Biochemist: The target is the anaerobic ribonucleoside-triphosphate reductase activating protein from Clostridium, possibly just one domain of it.
Target sequence: MNYAQIRKLDVTNGPNIRTTLFVSGCTHNCNGCFNKDQQNFNYGTPFTKETEDEFIKLTMNPMVKGVNILGGEPMQQIKDNTLLNLLRRIKKETKKPIWMWSGYTFEQIIDNPKRLELLKEVDVFNRWKI
The binder is a nanobody, numbered straight along its chain rather than by an antibody scheme.
Starting binder sequence: QVQLVESGGGLVQPGGSLRLSCAASGISFRVFRSGWYRQAPGKQRELVARSLASGSTNYADSVKGRFTISRDNDKSTVYLQMNSLKPEDTAVYYCNIIAYDYDTRRVLDSWGQGTQVTVSS

Modelled complex:
Amino acid sequence: MNYAQIRKLDVTNGPNIRTTLFVSGCTHNCNGCFNKDQQNFNYGTPFTKETEDEFIKLTMNPMVKGVNILGGEPMQQIKDNTLLNLLRRIKKETKKPIWMWSGYTFEQIIDNPKRLELLKEVDVFNRWKI
Amino acid sequence: QVQLVESGGGLVQPGGSLRLSCAASGISFRVFRSGWYRQAPGKQRELVARSLASGSTNYADSVKGRFTISRDNDKSTVYLQMNSLKPEDTAVYYCNIIAYDYDTRRVLDSWGQGTQVTVSS
């Protein structure tokens, strides 16, 4: 999994101050996409174990009230368990609420076993119309 | 809490038929998938039939052509029609419903208590 950006103290997505991960890669081909580089799955930086550890550390900041998963399409990060392991670790170690955005319908998510696993770890799911 | 109540099990002779029902109560489903699973004594629980939220269905090879999964969304009920029953179909049958509850924004993954099906001469 690659990521385009991590915002340590995000005030523009969701309520309060949040730590935000912007994953790289999206096949939706949405009209009006403002970051076409973020559609490329190889764009940005590899999300390593060291990246995961740093992300958890950022979320431990008392000012951070939650976690956002944004980017291209988070529900396309299912080739391995990198995103799933991150979500489970946030839930276990920080207990801070996880918000996720996706262009998929609930039918598409529920019917895919790996996307269903991700959805079960999310506290608030926001859907974009594609 | 969601309650799943299975019914329609029992004793039947080989070649007979049964219709299992799984009634959901306590919530309003907007989007769900459902499945029937079975467990014989000393064996692992196995998938029998699945109805996806998209409307697509899957069957275990051992029941294809004999069993039919269906649903009535107005009654929040899932059915399993079992025809040409064999002794090998003897098991406890479980209903599973996976649903998204839009009001609570939670995935619900609920199981029934099971209903016994016995195929014996």
Everything said here about structure or binding is computed, not measured. The first design carries R33M/L52I/S54D/R106K: one mutation in CDR1, two in CDR2 and one in CDR3. How would its predicted affinity compare with the starting binder's?

Structural biologist: Lower, by prediction, so the starting binder remains the working design. There, Ser54 hydrogen-bonds to the target's Asp111 through both backbone and side chain, Leu52 packs against that same Asp111, and Arg33 grazes Ile110 and Asp111. Arg106 has no steady contact. With the mutations, the model finds no placement it trusts. One likely contributor is Asp54, which sets a negative charge beside a target residue that is already negative.

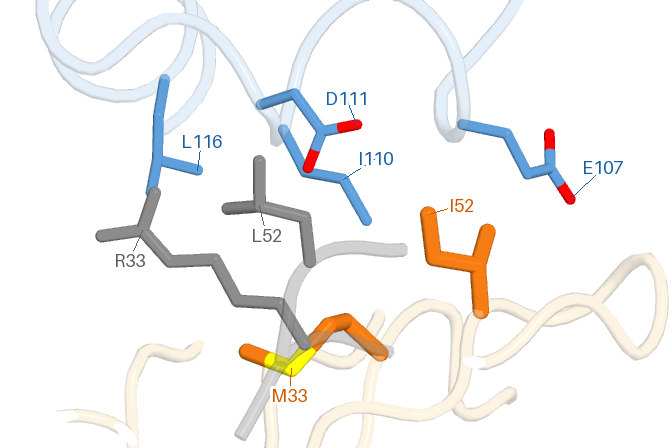
Binder mutations R33M and L52I near target residues Glu107, Ile110, Asp111 and Leu116, with the old side chains in gray, the new ones in orange and the target in blue. Dashes in these pictures mark polar contacts in a single prediction; a bond that most other predictions lack is treated as absent in the text.

Biochemist: Next is V31L/Y100W/R106W/D109G, with Val31 in CDR1 and the rest in CDR3. Is it likely to make the binder stickier?

Structural biologist: No, it is predicted to be less sticky, and the working design stays. Val31 had been packing on the target's Phe106 and Glu107, Tyr100 on Phe106 and Leu119, while Asp109 formed a salt bridge with Lys120. None of these survives in a dependable model. Gly109 has no charge to offer Lys120, which may be part of the problem, though four changes came together.

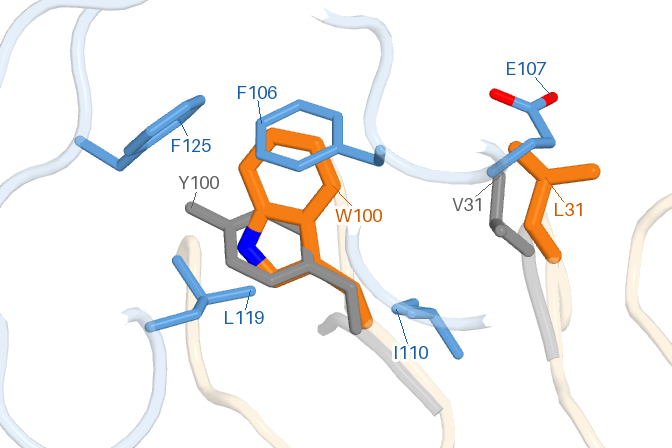
Binder mutations Y100W and V31L, laid onto the earlier design's pose, near target residues Phe106, Glu107, Ile110, Leu119 and Phe125.

Biochemist: Now I98P/Y100R/R106K/V107I, all in CDR3. What is the expected affinity change?

Structural biologist: A decrease, according to the predictions; nothing is carried forward. Ile98 packs on the target's Leu116, Tyr100 on Phe106 and Leu119, and Val107 on Leu116, Leu119 and Lys120. The altered loop gets no reliable placement. Arg100 probably hurts, since it puts a charge where an aromatic ring met greasy residues, but the mutations aren't separated.

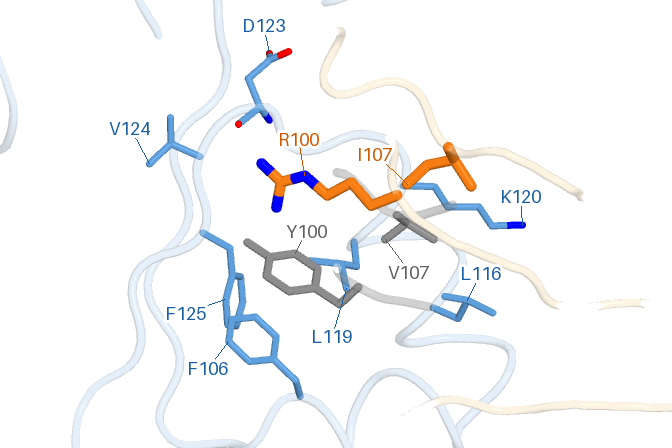
Binder mutations V107I and Y100R, laid onto the earlier design's pose, near target residues including Phe106, Leu116, Leu119, Lys120 and Val124.

Biochemist: V31I/S34A/S54G/I98V touches all three loops. Would it make the binder better?

Structural biologist: Probably, yes: predicted binding improves, and all four mutations enter the working design. Ile31 still packs on the target's Phe106 and Glu107. Gly54 gives up the side-chain hydrogen bond to Asp111 but keeps the backbone one. Val98 reaches Ile110 as well as Leu116, and the unchanged Arg105 now packs on Val124. Ala34, like Ser34, makes no steady contact. The added greasy contact may help, but no single mutation can claim the gain.

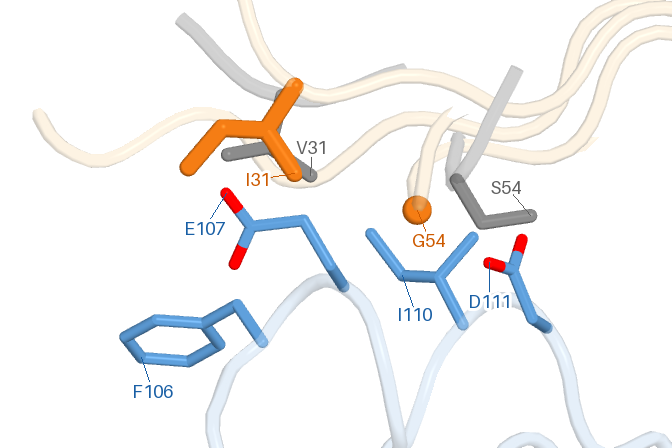
Binder mutations V31I and S54G near target residues Phe106, Glu107, Ile110 and Asp111.

Biochemist: From that design, take I31K/G54E/Y100L/R105Y. Is binding impaired?

Structural biologist: Yes, impaired, by prediction, and the working design is unchanged. Ile31's packing on the target's Phe106 and Glu107, Gly54's backbone bond to Asp111, Tyr100's hold on Phe106 and Leu119, and Arg105's contact with Val124 all lose their trusted model. Glu54 again brings an acid up to Asp111, so repulsion is a reasonable suspect among the four.

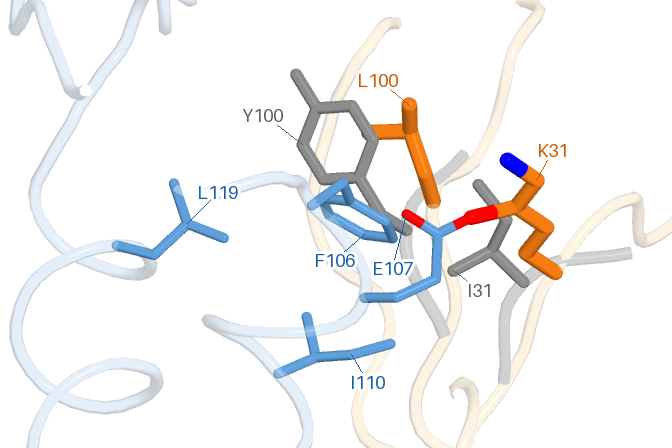
Binder mutations I31K and Y100L near target residues Phe106, Glu107, Ile110 and Leu119.

Biochemist: A single mutation now, L52Y in CDR2. How would the predicted affinity compare?

Structural biologist: Comparable, roughly unchanged, so it isn't adopted. Leu52 packs on the target's Asp111, and Tyr52 does the same without picking up a new partner. That matches the flat prediction.

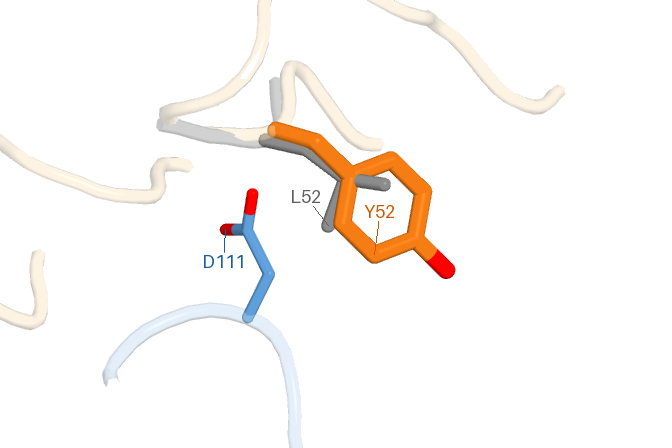
Binder mutation L52Y beside target residue Asp111.

Biochemist: S28I/I31V/L52Y/R105G combines that tyrosine with two CDR1 changes and one in CDR3. Stickier?

Structural biologist: No, likely unchanged by prediction, and the working design stands. Residue 28 touches nothing steadily either way. Val31 keeps the packing on the target's Phe106 and Glu107, and Tyr52 stays on Asp111. Gly105 swaps Arg105's packing on Val124 for a light brush with Val122 and Asp123. That contact may matter little here, unless another change offsets its loss.

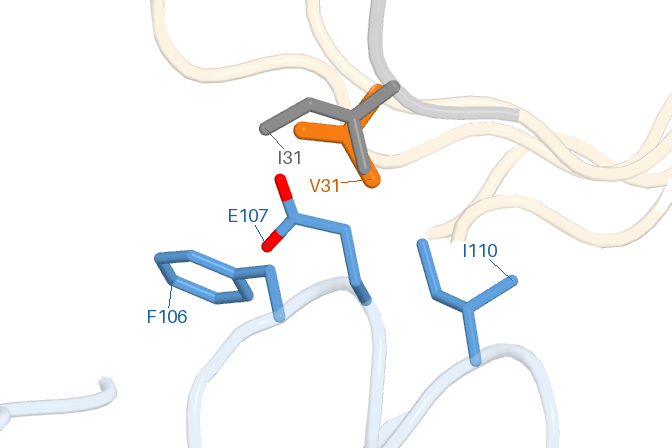
Binder mutation I31V near target residues Phe106, Glu107 and Ile110.

Biochemist: V98I/Y102V/R105Y/D109P sits entirely in CDR3. What affinity change is expected?

Structural biologist: A large decrease, by prediction; the working design is kept. Before, Val98 packs on the target's Ile110 and Leu116, Tyr102 on Phe106 and Arg105 on Val124, while Asp109 both packs on Lys120 and pairs with its charge. Afterwards no pose is trustworthy. Pro109 cannot replace that salt bridge, a plausible share of the damage.

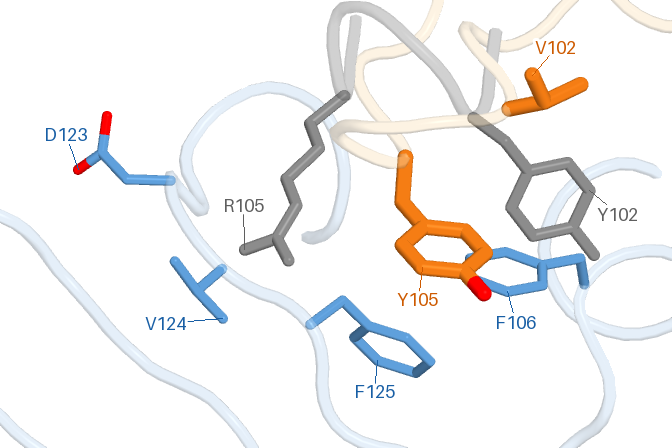
Binder mutations R105Y and Y102V, laid onto the earlier design's pose, near target residues Phe106, Asp123, Val124 and Phe125.

Biochemist: G54W is on its own, in CDR2. Would it make the binder better?

Structural biologist: Probably not; it looks worse in the predictions, and Gly54 stays. Here the effect belongs to one mutation. Gly54 sits close enough for its backbone to hydrogen-bond with the target's Asp111, and with Trp54 the model no longer settles. The big ring may simply be too bulky there.

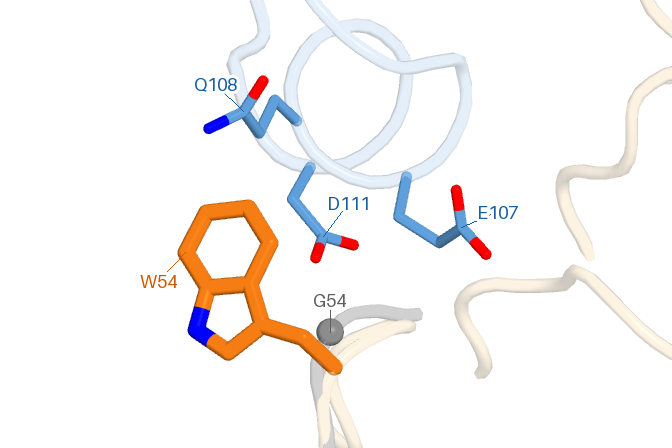
Binder mutation G54W near target residues Glu107, Gln108 and Asp111.

Biochemist: S28D/A53S/Y102I/L108F spreads over the three loops. Is binding impaired?

Structural biologist: Yes, predicted binding is weaker, and the working design holds. Ala53 packs on the target's Glu107 and hydrogen-bonds to Asp111 through its backbone; Tyr102 packs on Phe106. Ser28 and Leu108 have no steady contact. The new version lacks a dependable pose, and the contacts don't say which change is to blame.

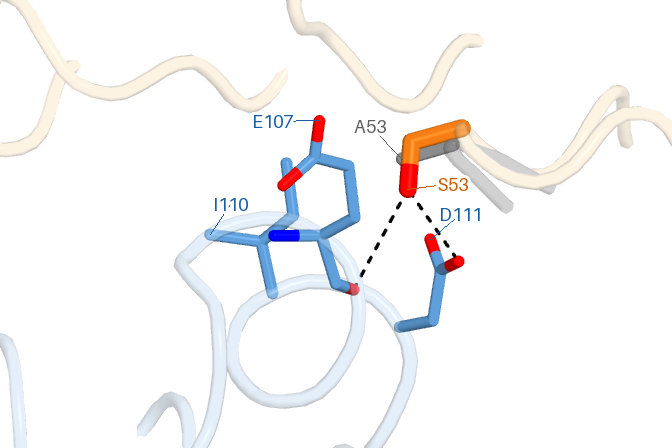
Binder mutation A53S near target residues Glu107, Ile110 and Asp111.

Biochemist: R33S/G54S pairs a CDR1 mutation with a return to the original serine at 54. How does the predicted affinity compare?

Structural biologist: Much higher, by prediction, and both mutations join the working design. Arg33's side chain had hydrogen-bonded to the backbone of the target's Ile110; Ser33 packs on Ile110 instead. Ser54 keeps the backbone bond to Asp111. The whole pose shifts: Ala53 moves from Glu107 to Ile110, and Arg50 packs on Leu116, though its charge lies uncomfortably near Lys120. Tyr100 leaves Leu119, and Tyr102 leaves Phe106. Perhaps the smaller Ser33 permits this closer fit, but the two mutations weren't tested apart.

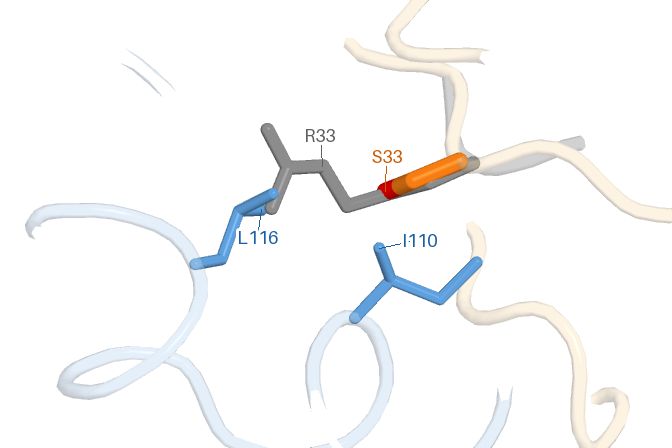
Binder mutation R33S, with the old binder laid onto the new pose, near target residues Ile110 and Leu116.

Biochemist: L52Y returns, alone, in this shifted pose. Stickier now?

Structural biologist: Yes, likely stickier, by prediction, and Tyr52 is carried forward. Leu52 packs on the target's Asp111; Tyr52 packs on Asp111 and also on Pro113. That extra contact, absent when the same mutation was tried in the older pose, probably explains the difference. A mutation's value depends on its surroundings.

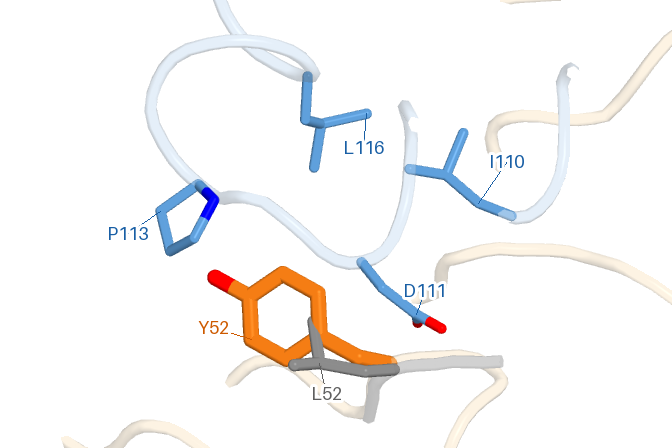
Binder mutation L52Y near target residues Ile110, Asp111, Pro113 and Leu116.

Biochemist: S33I puts a larger, greasy residue in CDR1. What is the expected change?

Structural biologist: A large decrease in predicted affinity, so Ser33 stays. Ile33 still packs on the target's Ile110 and Leu116, just as Ser33 does, yet Tyr52 loses Pro113. Arg50 also moves away from Lys120, which ought to be a relief. The added bulk may be disturbing its neighbors.

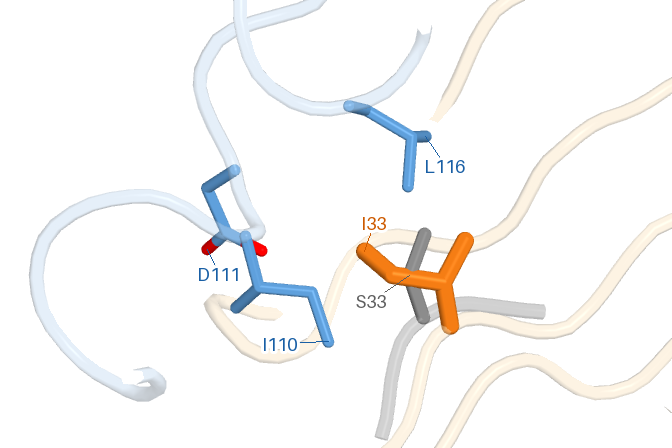
Binder mutation S33I near target residues Ile110, Asp111 and Leu116.

Biochemist: S33W/Y52F changes CDR1 and CDR2 together. Better?

Structural biologist: Probably not; it looks far worse by prediction, and neither is kept. Ser33's packing on the target's Ile110 and Leu116, and Tyr52's on Asp111 and Pro113, give way to a model with no dependable arrangement. Trp33 is bulkier still than Ile33, so size is again the likelier suspect, though Phe52 isn't cleared.

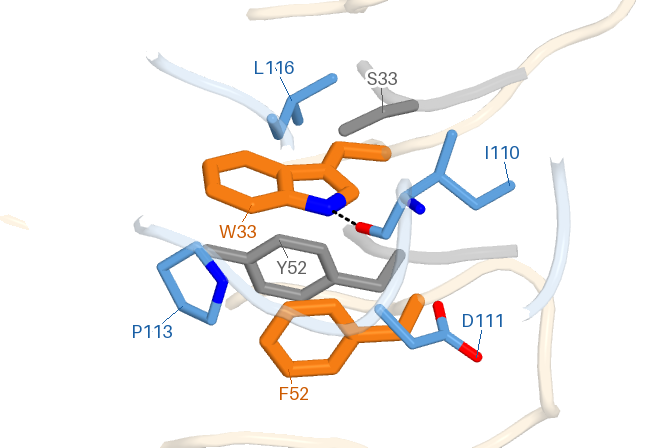
Binder mutations S33W and Y52F near target residues Ile110, Asp111, Pro113 and Leu116.

Biochemist: F32L is a single CDR1 mutation next door. Is binding impaired?

Structural biologist: Yes, severely, in the predictions, and Phe32 remains. Its only contact is a faint one with the target's Ile110, and Leu32 leaves the pose unresolved. So slight a contact doesn't explain so large a loss.

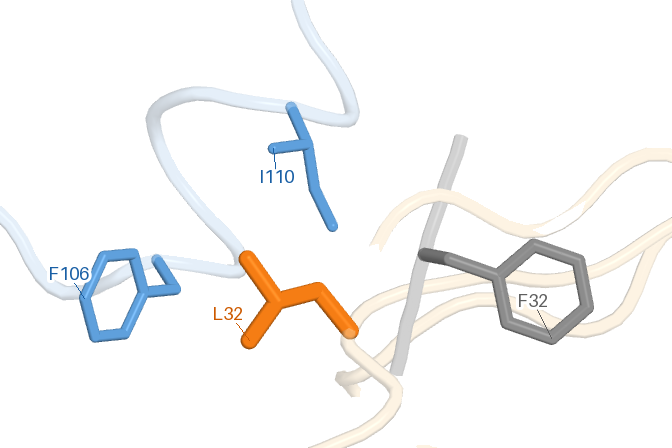
Binder mutation F32L near target residues Phe106 and Ile110.

Biochemist: I31N/S33P/Y52L/V98I covers all three loops. How does its predicted affinity compare?

Structural biologist: Far lower, by prediction; the working design is unchanged. Asn31 drops the packing on the target's Phe106 and Glu107 for a light touch on Ile110. Leu52 loses Pro113, and Ala53 loses its backbone bond to Asp111. Pro33 and Ile98 keep their predecessors' contacts. There are gains too: Phe32 on Phe106, Tyr102 on Glu107, and an Arg50 salt bridge with Glu117. They evidently don't compensate. Polar Asn31 suits that greasy spot poorly, a likely part of the loss.

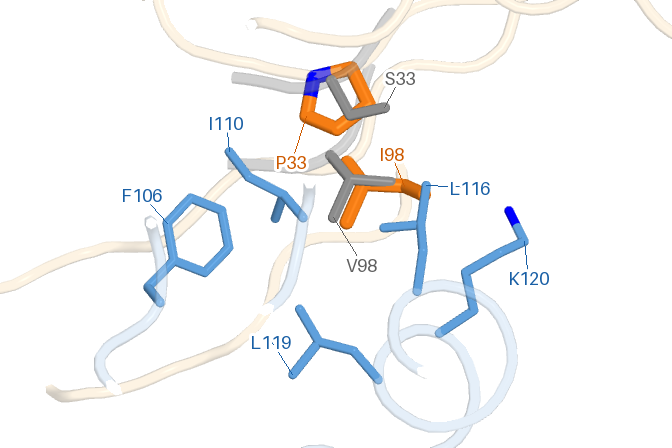
Binder mutations V98I and S33P near target residues Phe106, Ile110, Leu116, Leu119 and Lys120.

Biochemist: S33M/Y102M puts methionine in CDR1 and CDR3. Stickier?

Structural biologist: No, likely much less sticky, by prediction, and neither is adopted. Met33 keeps the target's Ile110 but loses Leu116, and Met102 drops Tyr102's faint contact with Phe106. Tyr52 also loses Pro113, as it did with Ile33, which again hints that a larger residue at 33 upsets the fit.

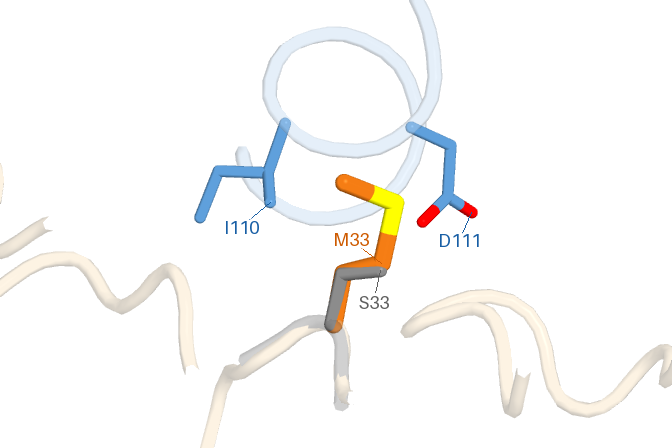
Binder mutation S33M, with the old binder laid onto the new pose, near target residues Ile110 and Asp111.

Biochemist: S54H/D109Y alters CDR2 and CDR3. What change is expected?

Structural biologist: A large drop in predicted affinity, and the working design stays. His54 actually gains contact, packing on the target's Asp111 and adding a side-chain hydrogen bond to the backbone one. At the other end, Tyr109 still packs on Lys120 but has no charge to pair with it, and Asn96 loses its hydrogen bond to Lys120. The lost salt bridge probably outweighs the gains.

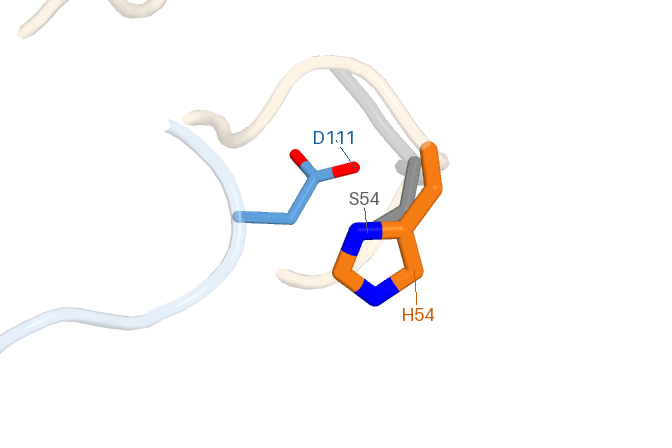
Binder mutation S54H beside target residue Asp111.

Biochemist: Which design stands at the end, and what does it teach?

Structural biologist: The one completed by L52Y in the shifted pose. It differs from the start by V31I/R33S/S34A/L52Y/I98V, and its predicted affinity is far higher.
Final binder sequence: QVQLVESGGGLVQPGGSLRLSCAASGISFRIFSAGWYRQAPGKQRELVARSYASGSTNYADSVKGRFTISRDNDKSTVYLQMNSLKPEDTAVYYCNIVAYDYDTRRVLDSWGQGTQVTVSS

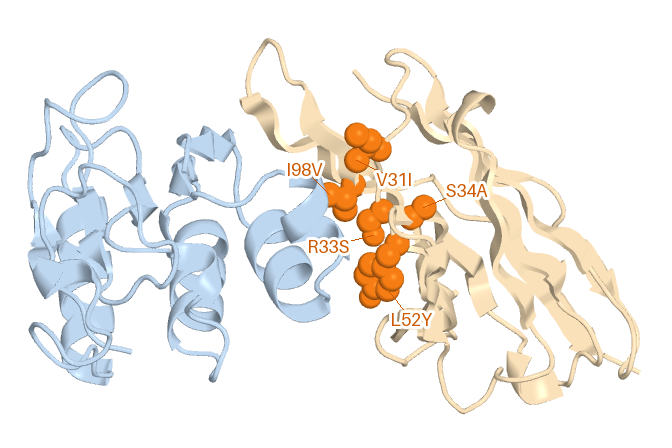
The whole final complex, with the target in pale blue, the binder in pale orange and the side chains that differ from the start as orange spheres.

Biochemist: So what does this target want from a binder?

Structural biologist: The predictions favor a greasy, branched residue at 31, Val or Ile, against the target's Phe106 and Glu107. They favor small Ser33 beside Ile110 and Leu116; Ile33 alone is costly, and designs with Met, Trp or Pro there also fare badly. Tyr52 pays off once it can reach Pro113. At 54, keep a small residue, Ser or Gly, whose backbone can bond to Asp111; avoid Trp, and be wary of acids so near that aspartate. Val98 serves well against Leu116 and Lys120, though Ile98 was never tested alone. Keep Tyr100 for Phe106 and Phe125, and Asp109 for its salt bridge with Lys120: every design that replaced either was predicted worse, always alongside other changes. Leave Phe32 in place too, even though its contacts don't show why.